Designing a minibinder against a YCII-related protein

The target is a YCII-related domain-containing protein, and the sequence used here may represent one domain of it. Its binding site spans one face of a helix, the loop leading into that helix, and a nearby strand.

Target sequence: MRVMVMVKATPSSEAGAMPDGQLLADMGRYNEELVKAGVMLAGEGLHPSSRGVRVRFSGSTRTVTDGPFTETHELVAGFWLWQVRSMEEAIEWVRRCPNPMPEDSEIEIRPVFEAEDFGPEFTPELREQEERLRQTLASRG

Starting binder, 90 residues: RGFWFWYLYMVRRYVERLLKTDDPDAKKKIEQVLEFLESVVKMYNDDGEFDDFLREVRDMRRRLKKGESSDKDILKEILDFLDRFEKRLQ

The predicted pose of the binder on its target:
């Protein structure tokens, strides 16, 4: 199964605080373990929400709002995409993670939709079309 | 291969801050940066493609530990290393 692993923002990350050297070294070793285990598919850090925008959809209206945004714990500071056997495995990997922030923080784990999660309306023909699109996007990456 | 650019960006900012301040713990912090860079190079070095960068990081770590190069000299080397490593990843 694939999971999205979201490092939630904190006041430090929203302020653009730099990680210290011990955090960098610990995260480097942790990420190296993820790669060696074949767990890591992708991982990125994000700029603070002050560098972001939201586009609100309301009927035919599209409204652009610049950051920063409130509700810091709902914002994402970084993420991984993992290949794991189960949610229990994902939780165990996150338990081993060094705290990614210089303060109390939270990591959210959310399963990614797989083909078996779709009903019978997701026909073999649609599955083939989706797979070709994914391969096309991967080849451009 | 593209997902480490954010970490490299943050390391660059951290090194630049160390260069312009007189941090009493600079040597320890530089060693931590070099340990991180070694981890990143290893993750890209599947077929020995980045053996040159790996040797370079290890040499910087050795010279820092033995006091053969100053903290400021190593920090400048790290900035040059980052420029060349990022270009190689393109």
């Amino acid at each position: 199964m694939r999971v999205m692993v979201m490092v939630k923002a904190t006041p430090s990350s929203e302020a653009g605080a730099m990680p210290d050297g011990q955090l960098l070294a610990d995260m480097g070793r942790y990420n190296e373990e993820l790669v060696k285990a074949g767990v890591m598919l992708a991982g990125e850090g994000l700029h603070p929400s002050s560098r972001g925008v939201r586009v609100r959809f309301s009927g035919s209206t599209r409204t652009v709002t610049d950051g920063p945004f409130t509700e810091t714990h709902e914002l994402v500071a970084g993420f991984w995409l993992w290949q794991v056997r189960s949610m229990e495995e994902a939780i165990e990997w996150v338990r081993r993670c060094p705290n990614p922030m210089p303060e109390d923080s939270e990591i959210e784990i959310r399963p990614v939709f797989e083909a078996e999660d779709f009903g019978p309306e997701f026909t073999p023909e649609l599955r083939e079309q989706e797979e070709r699109l994914r391969q096309t996007l991967a080849s451009r990456g | 291969r593209g997902f480490w650019f954010w970490y490299l960006y943050m390391v660059r900012r951290y090194v630049e801050r160390l260069l312009k301040t007189d941090d009493p713990d600079a040597k320890k912090k530089i060693e931590q940066v070099l340990e991180f860079l070694e981890s990143v190079v290893k993750m890209y070095n599947d077929d020995g493609e980045f053996d040159d960068f790996l040797r370079e990081v290890r040499d910087m770590r050795r010279r820092l530990k033995k006091g053969e190069s100053s903290d400021k000299d190593i920090l400048k080397e790290i900035l040059d290393f980052l420029d060349r490593f990022e270009k190689r990843l393109q």

The binder's N-terminal loop and the start of its first helix lie by the target strand, near G43 and G45. The rest of that helix runs toward target M18, P19 and L24, while the binder's second helix follows the target helix from G21 to V35. All structures and binding effects described here, however plausible, are computed rather than measured. Each mutant is compared with the parent, the best design up to that point.

1. The first mutant combines Y14R in the first helix with K42T in the second, and predicted binding is greatly reduced. In the parent, Y14 rests against target D20 and G21 and hydrogen-bonds to the G21 backbone, whereas K42 only grazes target E32. The mutant cannot be placed reliably on the target. Loss of the tyrosine is the likelier cause, although the replacements are not tested separately.

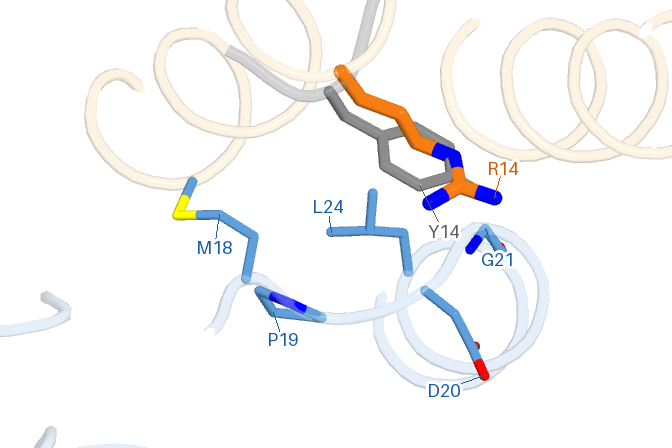
Y14R beside target M18, P19, D20, G21 and L24, with the old side chain gray, the new one orange and target residues blue. Throughout, dashed lines are the polar contacts of just the one model drawn; the text goes by what most predictions agree on, which may be fewer bonds.

2. W6S, near the start of the first helix, is expected to help. Tryptophan simply lies against target G45. Serine keeps that contact and adds hydrogen bonds to target E44 and the G45 backbone, suggesting that a small polar residue suits this strand. Elsewhere, binder K42 gains a salt bridge to target E32, and binder M10 loses contact with target M18. This mutant becomes the parent.

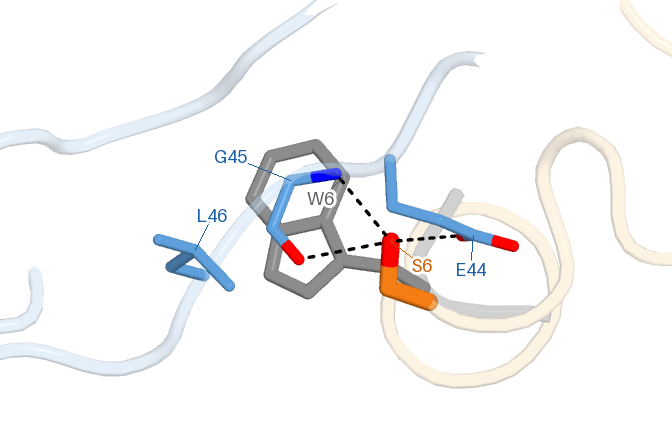
W6S with target E44, G45 and L46.

3. S39N, in the second helix, is predicted to be strongly deleterious. S39 sits against target G28 and hydrogen-bonds to target E32; with asparagine, no convincing complex emerges. Because glycine has no side chain, a neighboring helix can approach it closely, and there may be little room for anything larger than serine.

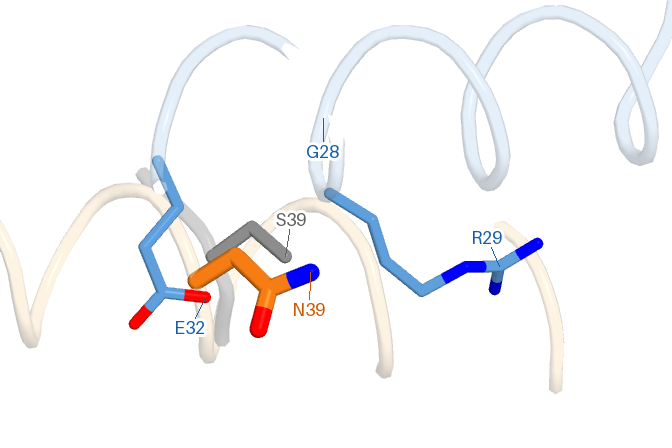
S39N with target G28, R29 and E32.

4. Pairing S6N with Y9M in the first helix gives a poorer predicted binder. Asparagine retains the packing and hydrogen bonding at target G45 but loses serine's hydrogen bonds to target E44. Binder residue 9 only brushes target H47, whether tyrosine or methionine. The contacts therefore point to position 6, without excluding an effect of Y9M.

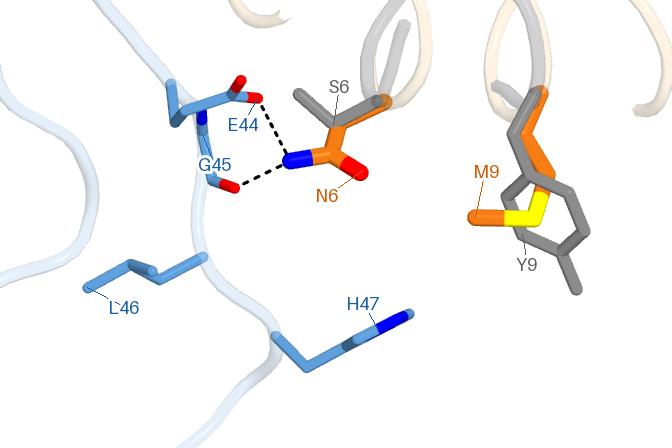
S6N and Y9M with target E44, G45, L46 and H47.

5. The mutant carrying M10H in the first helix and F36E in the second scores far below the parent. M10 normally touches target P19, and F36 covers target L24 and G28. The mutant has no dependable bound structure. Both replacements put polar groups into nonpolar contacts, and burying a charged glutamate could be especially costly, but their individual effects are unknown.

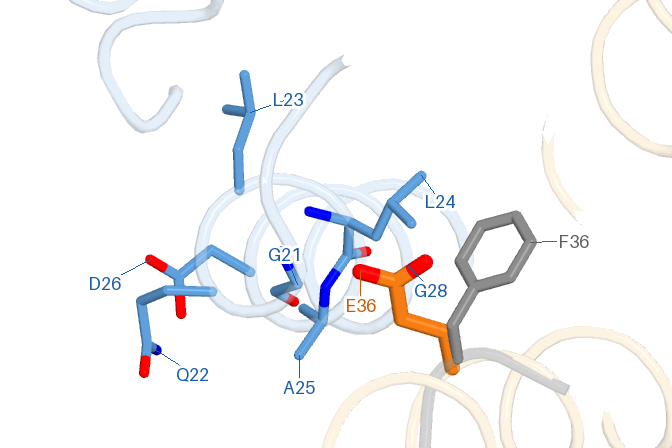
F36E, with the mutant laid onto the parent's pose, near target L24, A25 and G28.

6. With Q32A, in the second helix, predicted binding is reduced. Glutamine lies against target G21 and Q22, hydrogen-bonding to the side chain and backbone of the latter. Alanine reaches only G21, and binder F3 also loses its contact with target M40. A methyl group appears too short to cover this end of the target helix.

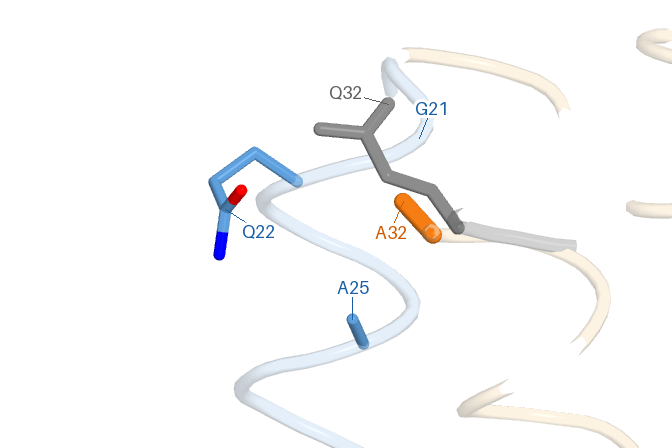
Q32A with target G21, Q22 and A25.

7. Together, the second-helix replacements E35Q and S39Q are expected to hurt considerably. In the parent, E35 touches target A25 and forms a salt bridge with target R29, while S39 fits against target G28 and bonds to target E32. The mutant's placement is uncertain. Removing the charge at 35 and adding bulk at 39 could each contribute; the latter would agree with S39N.

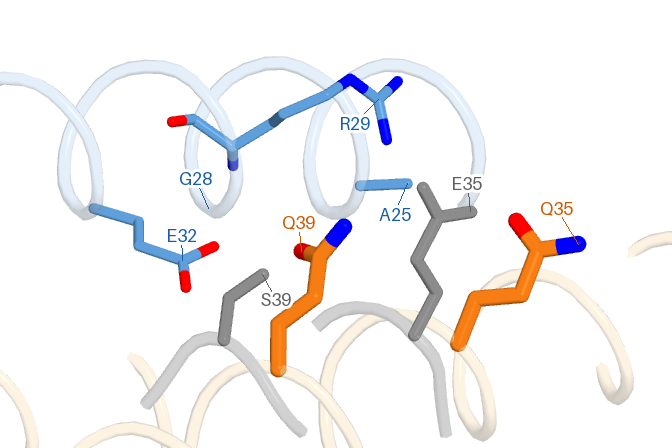
E35Q and S39Q with target A25, G28, R29 and E32.

8. W4N in the N-terminal loop and F5S at the start of the first helix leave predicted binding essentially unchanged. W4 leans on target N31, and its backbone hydrogen-bonds to target G43 and E44; asparagine only skims these residues. At position 5, a backbone hydrogen bond to target E44 gives way to one from the serine side chain. Losses and gains may balance, and the parent is retained.

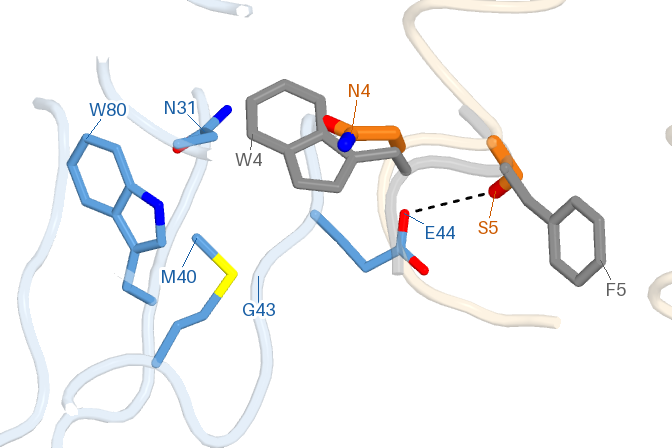
W4N and F5S with target N31, M40, G43, E44 and W80.

9. F36W is predicted to be neutral. Phenylalanine contacts target L24 and G28, while tryptophan keeps only the contact with L24. This second-helix position evidently has room for a larger aromatic ring but seems to gain nothing from it, so F36 stays.

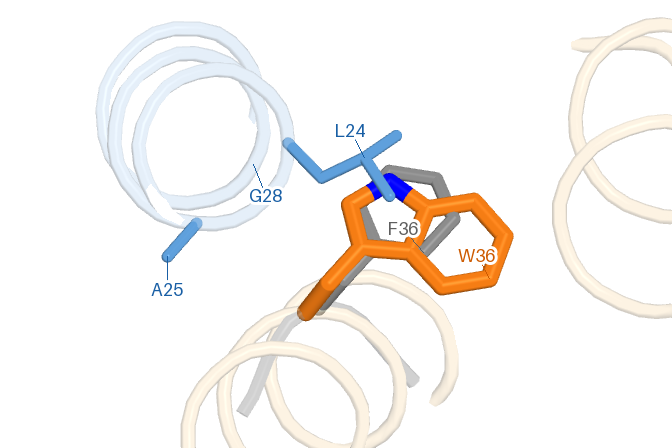
F36W with target L24, A25 and G28.

10. Combining Y7H in the first helix with S39P in the second produces a much poorer predicted binder. The parent's Y7 touches target G45, and its S39 meets target G28 and E32. No reliable arrangement is found for the mutant. Proline lacks serine's hydroxyl and tends to disrupt a helix, which offers a plausible explanation, though Y7H may share the responsibility.

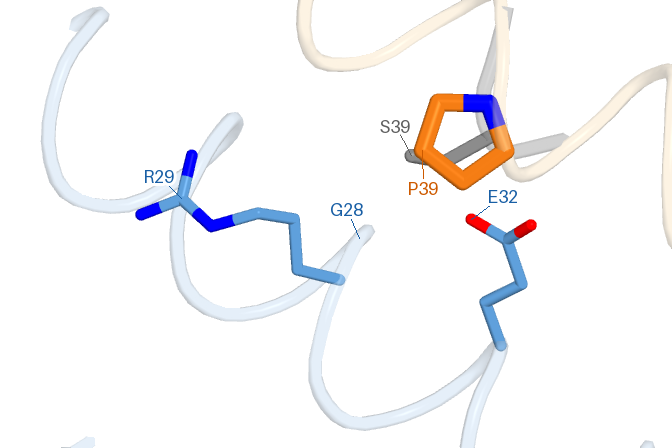
S39P, with the mutant laid onto the parent's pose, near target G28, R29 and E32.

11. The loop mutant W4G scores above the parent. Tryptophan's packing against target N31 disappears, and where its backbone bonded to target G43 and E44, glycine makes only light contact. These contacts do not explain the gain; perhaps the loop settles more easily without the bulky ring. W4G is carried forward.

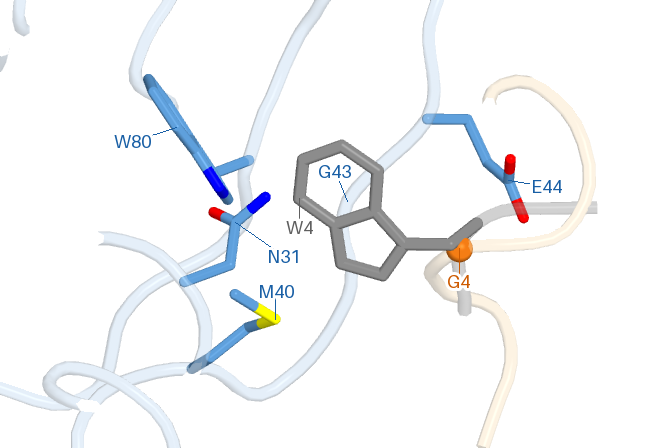
W4G with target N31, M40, G43, E44 and W80.

12. F36L sharply reduces predicted binding. Leucine still touches target L24 but no longer covers target G28, and binder V11 loses its own contact with L24. Since tryptophan also gives up G28 without penalty, that loss alone is an insufficient explanation. More likely, the position needs a broad aromatic surface that leucine, although hydrophobic, cannot supply.

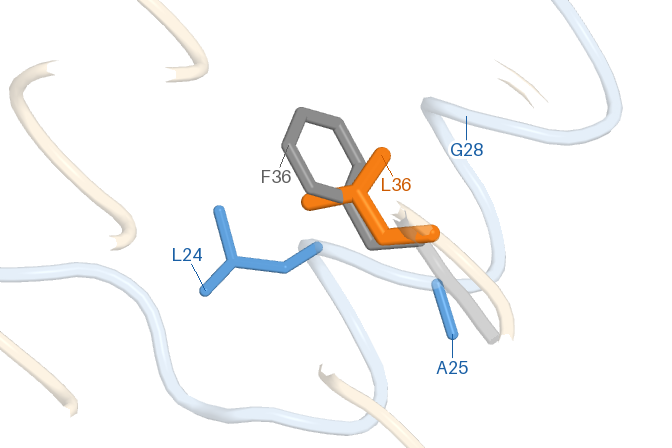
F36L with target L24, A25 and G28.

13. Y7W in the first helix, together with K42R in the second, is predicted to be beneficial. In this parent Y7 merely grazes target N31, and the new tryptophan has no consistent target contact. Arginine preserves lysine's packing and salt bridge with target E32. The contacts reveal no clear reason for the gain, and neither replacement can be credited alone. Both enter the parent.

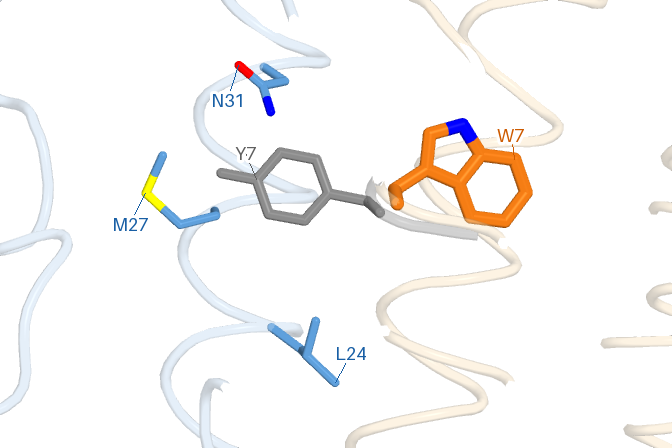
Y7W with target L24, M27 and N31.

14. S39R is expected to hurt. Arginine keeps contact with target G28 and trades serine's hydrogen bond to target E32 for a salt bridge, but it also presses against the positively charged target R29. Binder E35 loses its packing against target A25, and binder R42 its packing against target E32, while contacts near the target strand shift. Crowding and charge repulsion probably outweigh the new salt bridge.

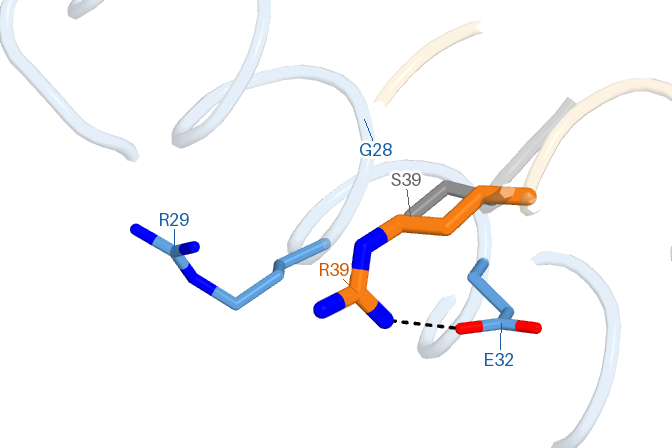
S39R with target G28, R29 and E32.

15. With G4L in the loop and D71H in the fourth helix, predicted binding is improved. In the current parent, the G4 backbone hydrogen-bonds to target G43 and E44. Leucine keeps these bonds and adds packing against target N31. Nearby, binder F5 gains a backbone bond to target E44, and binder G2 loses its bond to target G43. Residue 71 has no lasting target contact in either form, so leucine is the likelier contributor, though this is unproven. Both replacements are kept.

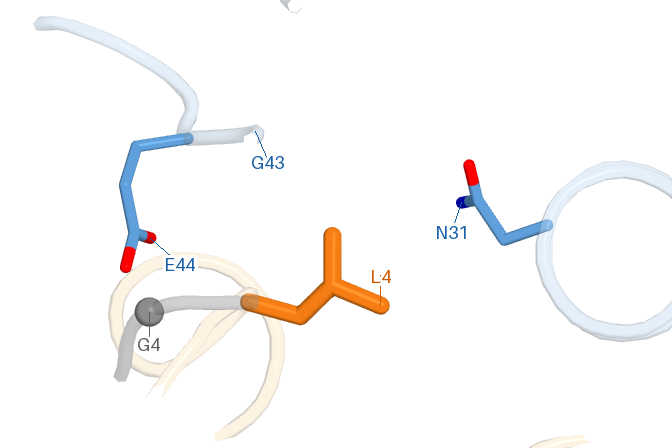
G4L with target N31, G43 and E44.

16. Q32N scores below the parent. Asparagine has the same amide group as glutamine on a chain one methylene shorter. It still touches target G21 but loses the packing and hydrogen bonds at target Q22. As with alanine, insufficient reach is the probable cause.

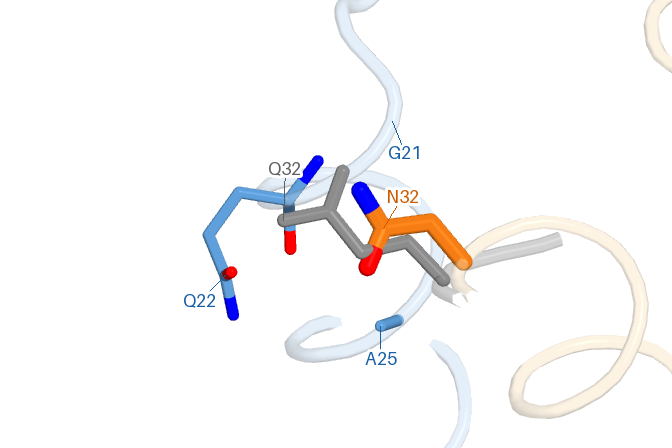
Q32N with target G21, Q22 and A25.

17. S39L gives a far poorer predicted binder. Leucine contacts target G28, R29 and E32 but cannot reproduce serine's hydrogen bond. As with arginine, binder E35 and R42 lose their packing against target A25 and E32, respectively. A larger side chain here seems to make its own contacts at the expense of its neighbors.

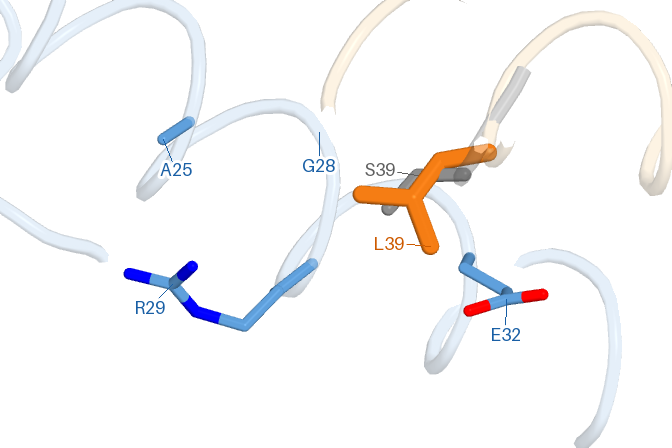
S39L with target A25, G28, R29 and E32.

18. For Q32L, predicted binding is about the same as the parent's. Leucine gives up glutamine's hydrogen bonds to target Q22, yet still lies against target G21 and Q22 and also reaches target A25. Taken with the alanine and asparagine mutants, this suggests that reaching Q22 matters and that nonpolar packing can substitute for hydrogen bonding. The parent keeps Q32.

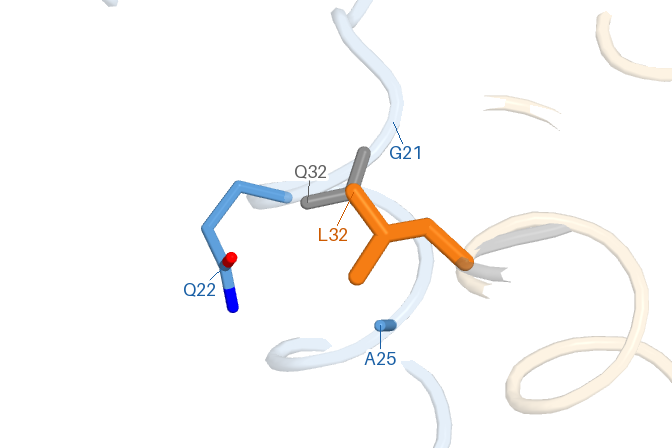
Q32L with target G21, Q22 and A25.

19. V11A, in the first helix, is expected to help. Alanine maintains valine's contact with target L24, and neighboring binder M10 regains contact with target M18. The smaller side chain may let the helix sit more snugly, and alanine also favors helical structure more than β-branched valine does. The replacement is kept.

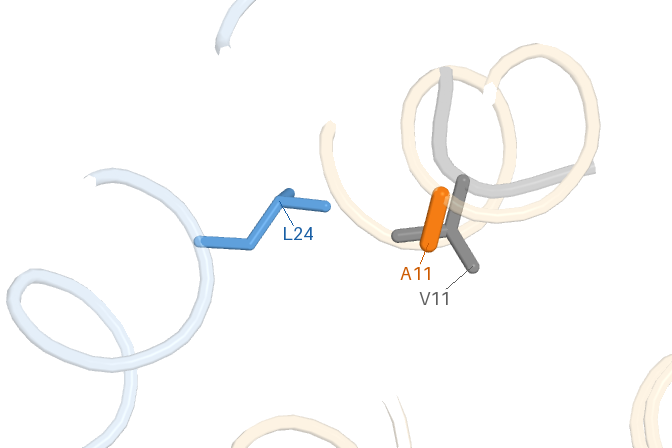
V11A with target L24.

This last mutant is the best design overall and a far better predicted binder than the starting sequence. It carries W4L (by way of glycine), W6S, Y7W, V11A, K42R and D71H. Its interface is predicted with confidence, and in this model binder W7 rests against target P19, L24 and M27, contacts that are not evident when it is first introduced.

Final binder sequence: RGFLFSWLYMARRYVERLLKTDDPDAKKKIEQVLEFLESVVRMYNDDGEFDDFLREVRDMRRRLKKGESSHKDILKEILDFLDRFEKRLQ

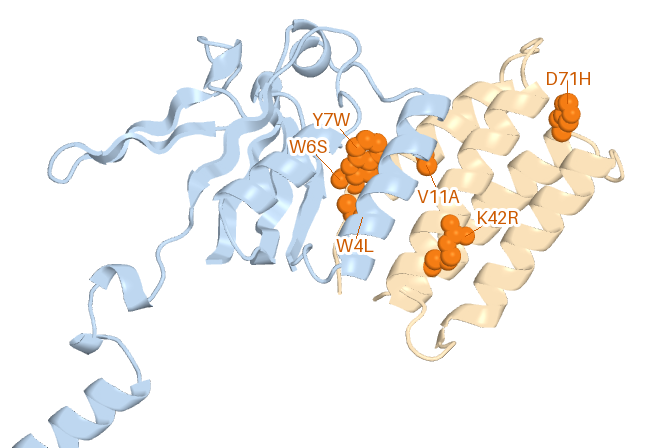
The whole final complex, with the target pale blue, the binder pale orange and side chains that differ from the start shown as orange spheres.

Along the target helix, the predictions favor an aromatic residue at binder position 36, over target L24, and serine at 39, close to target G28 and E32. Position 32 needs enough reach to meet target Q22, which glutamine and leucine both provide. The favored design also pairs binder E35 with target R29 and a positive residue at 42 with target E32, while binder M10 and Y14 cover the target loop and the start of the helix. None of those four positions is tested alone, and the packing of binder F3 and M43 around target V35 is not tested at all.

At the target strand, the predictions favor serine at binder position 6, hydrogen-bonded to target E44 and G45, and a loop whose backbone pairs with target G43 and E44. Glycine or leucine appears preferable to tryptophan at 4, and farther along the binder, alanine is preferred to valine at 11. The changes to avoid, on these predictions, are larger side chains at 39, loss of the aromatic ring at 36 and shorter side chains at 32. Proline at 39 and polar or charged replacements at 10 and 14 also look unfavorable, on the weaker evidence of double mutants.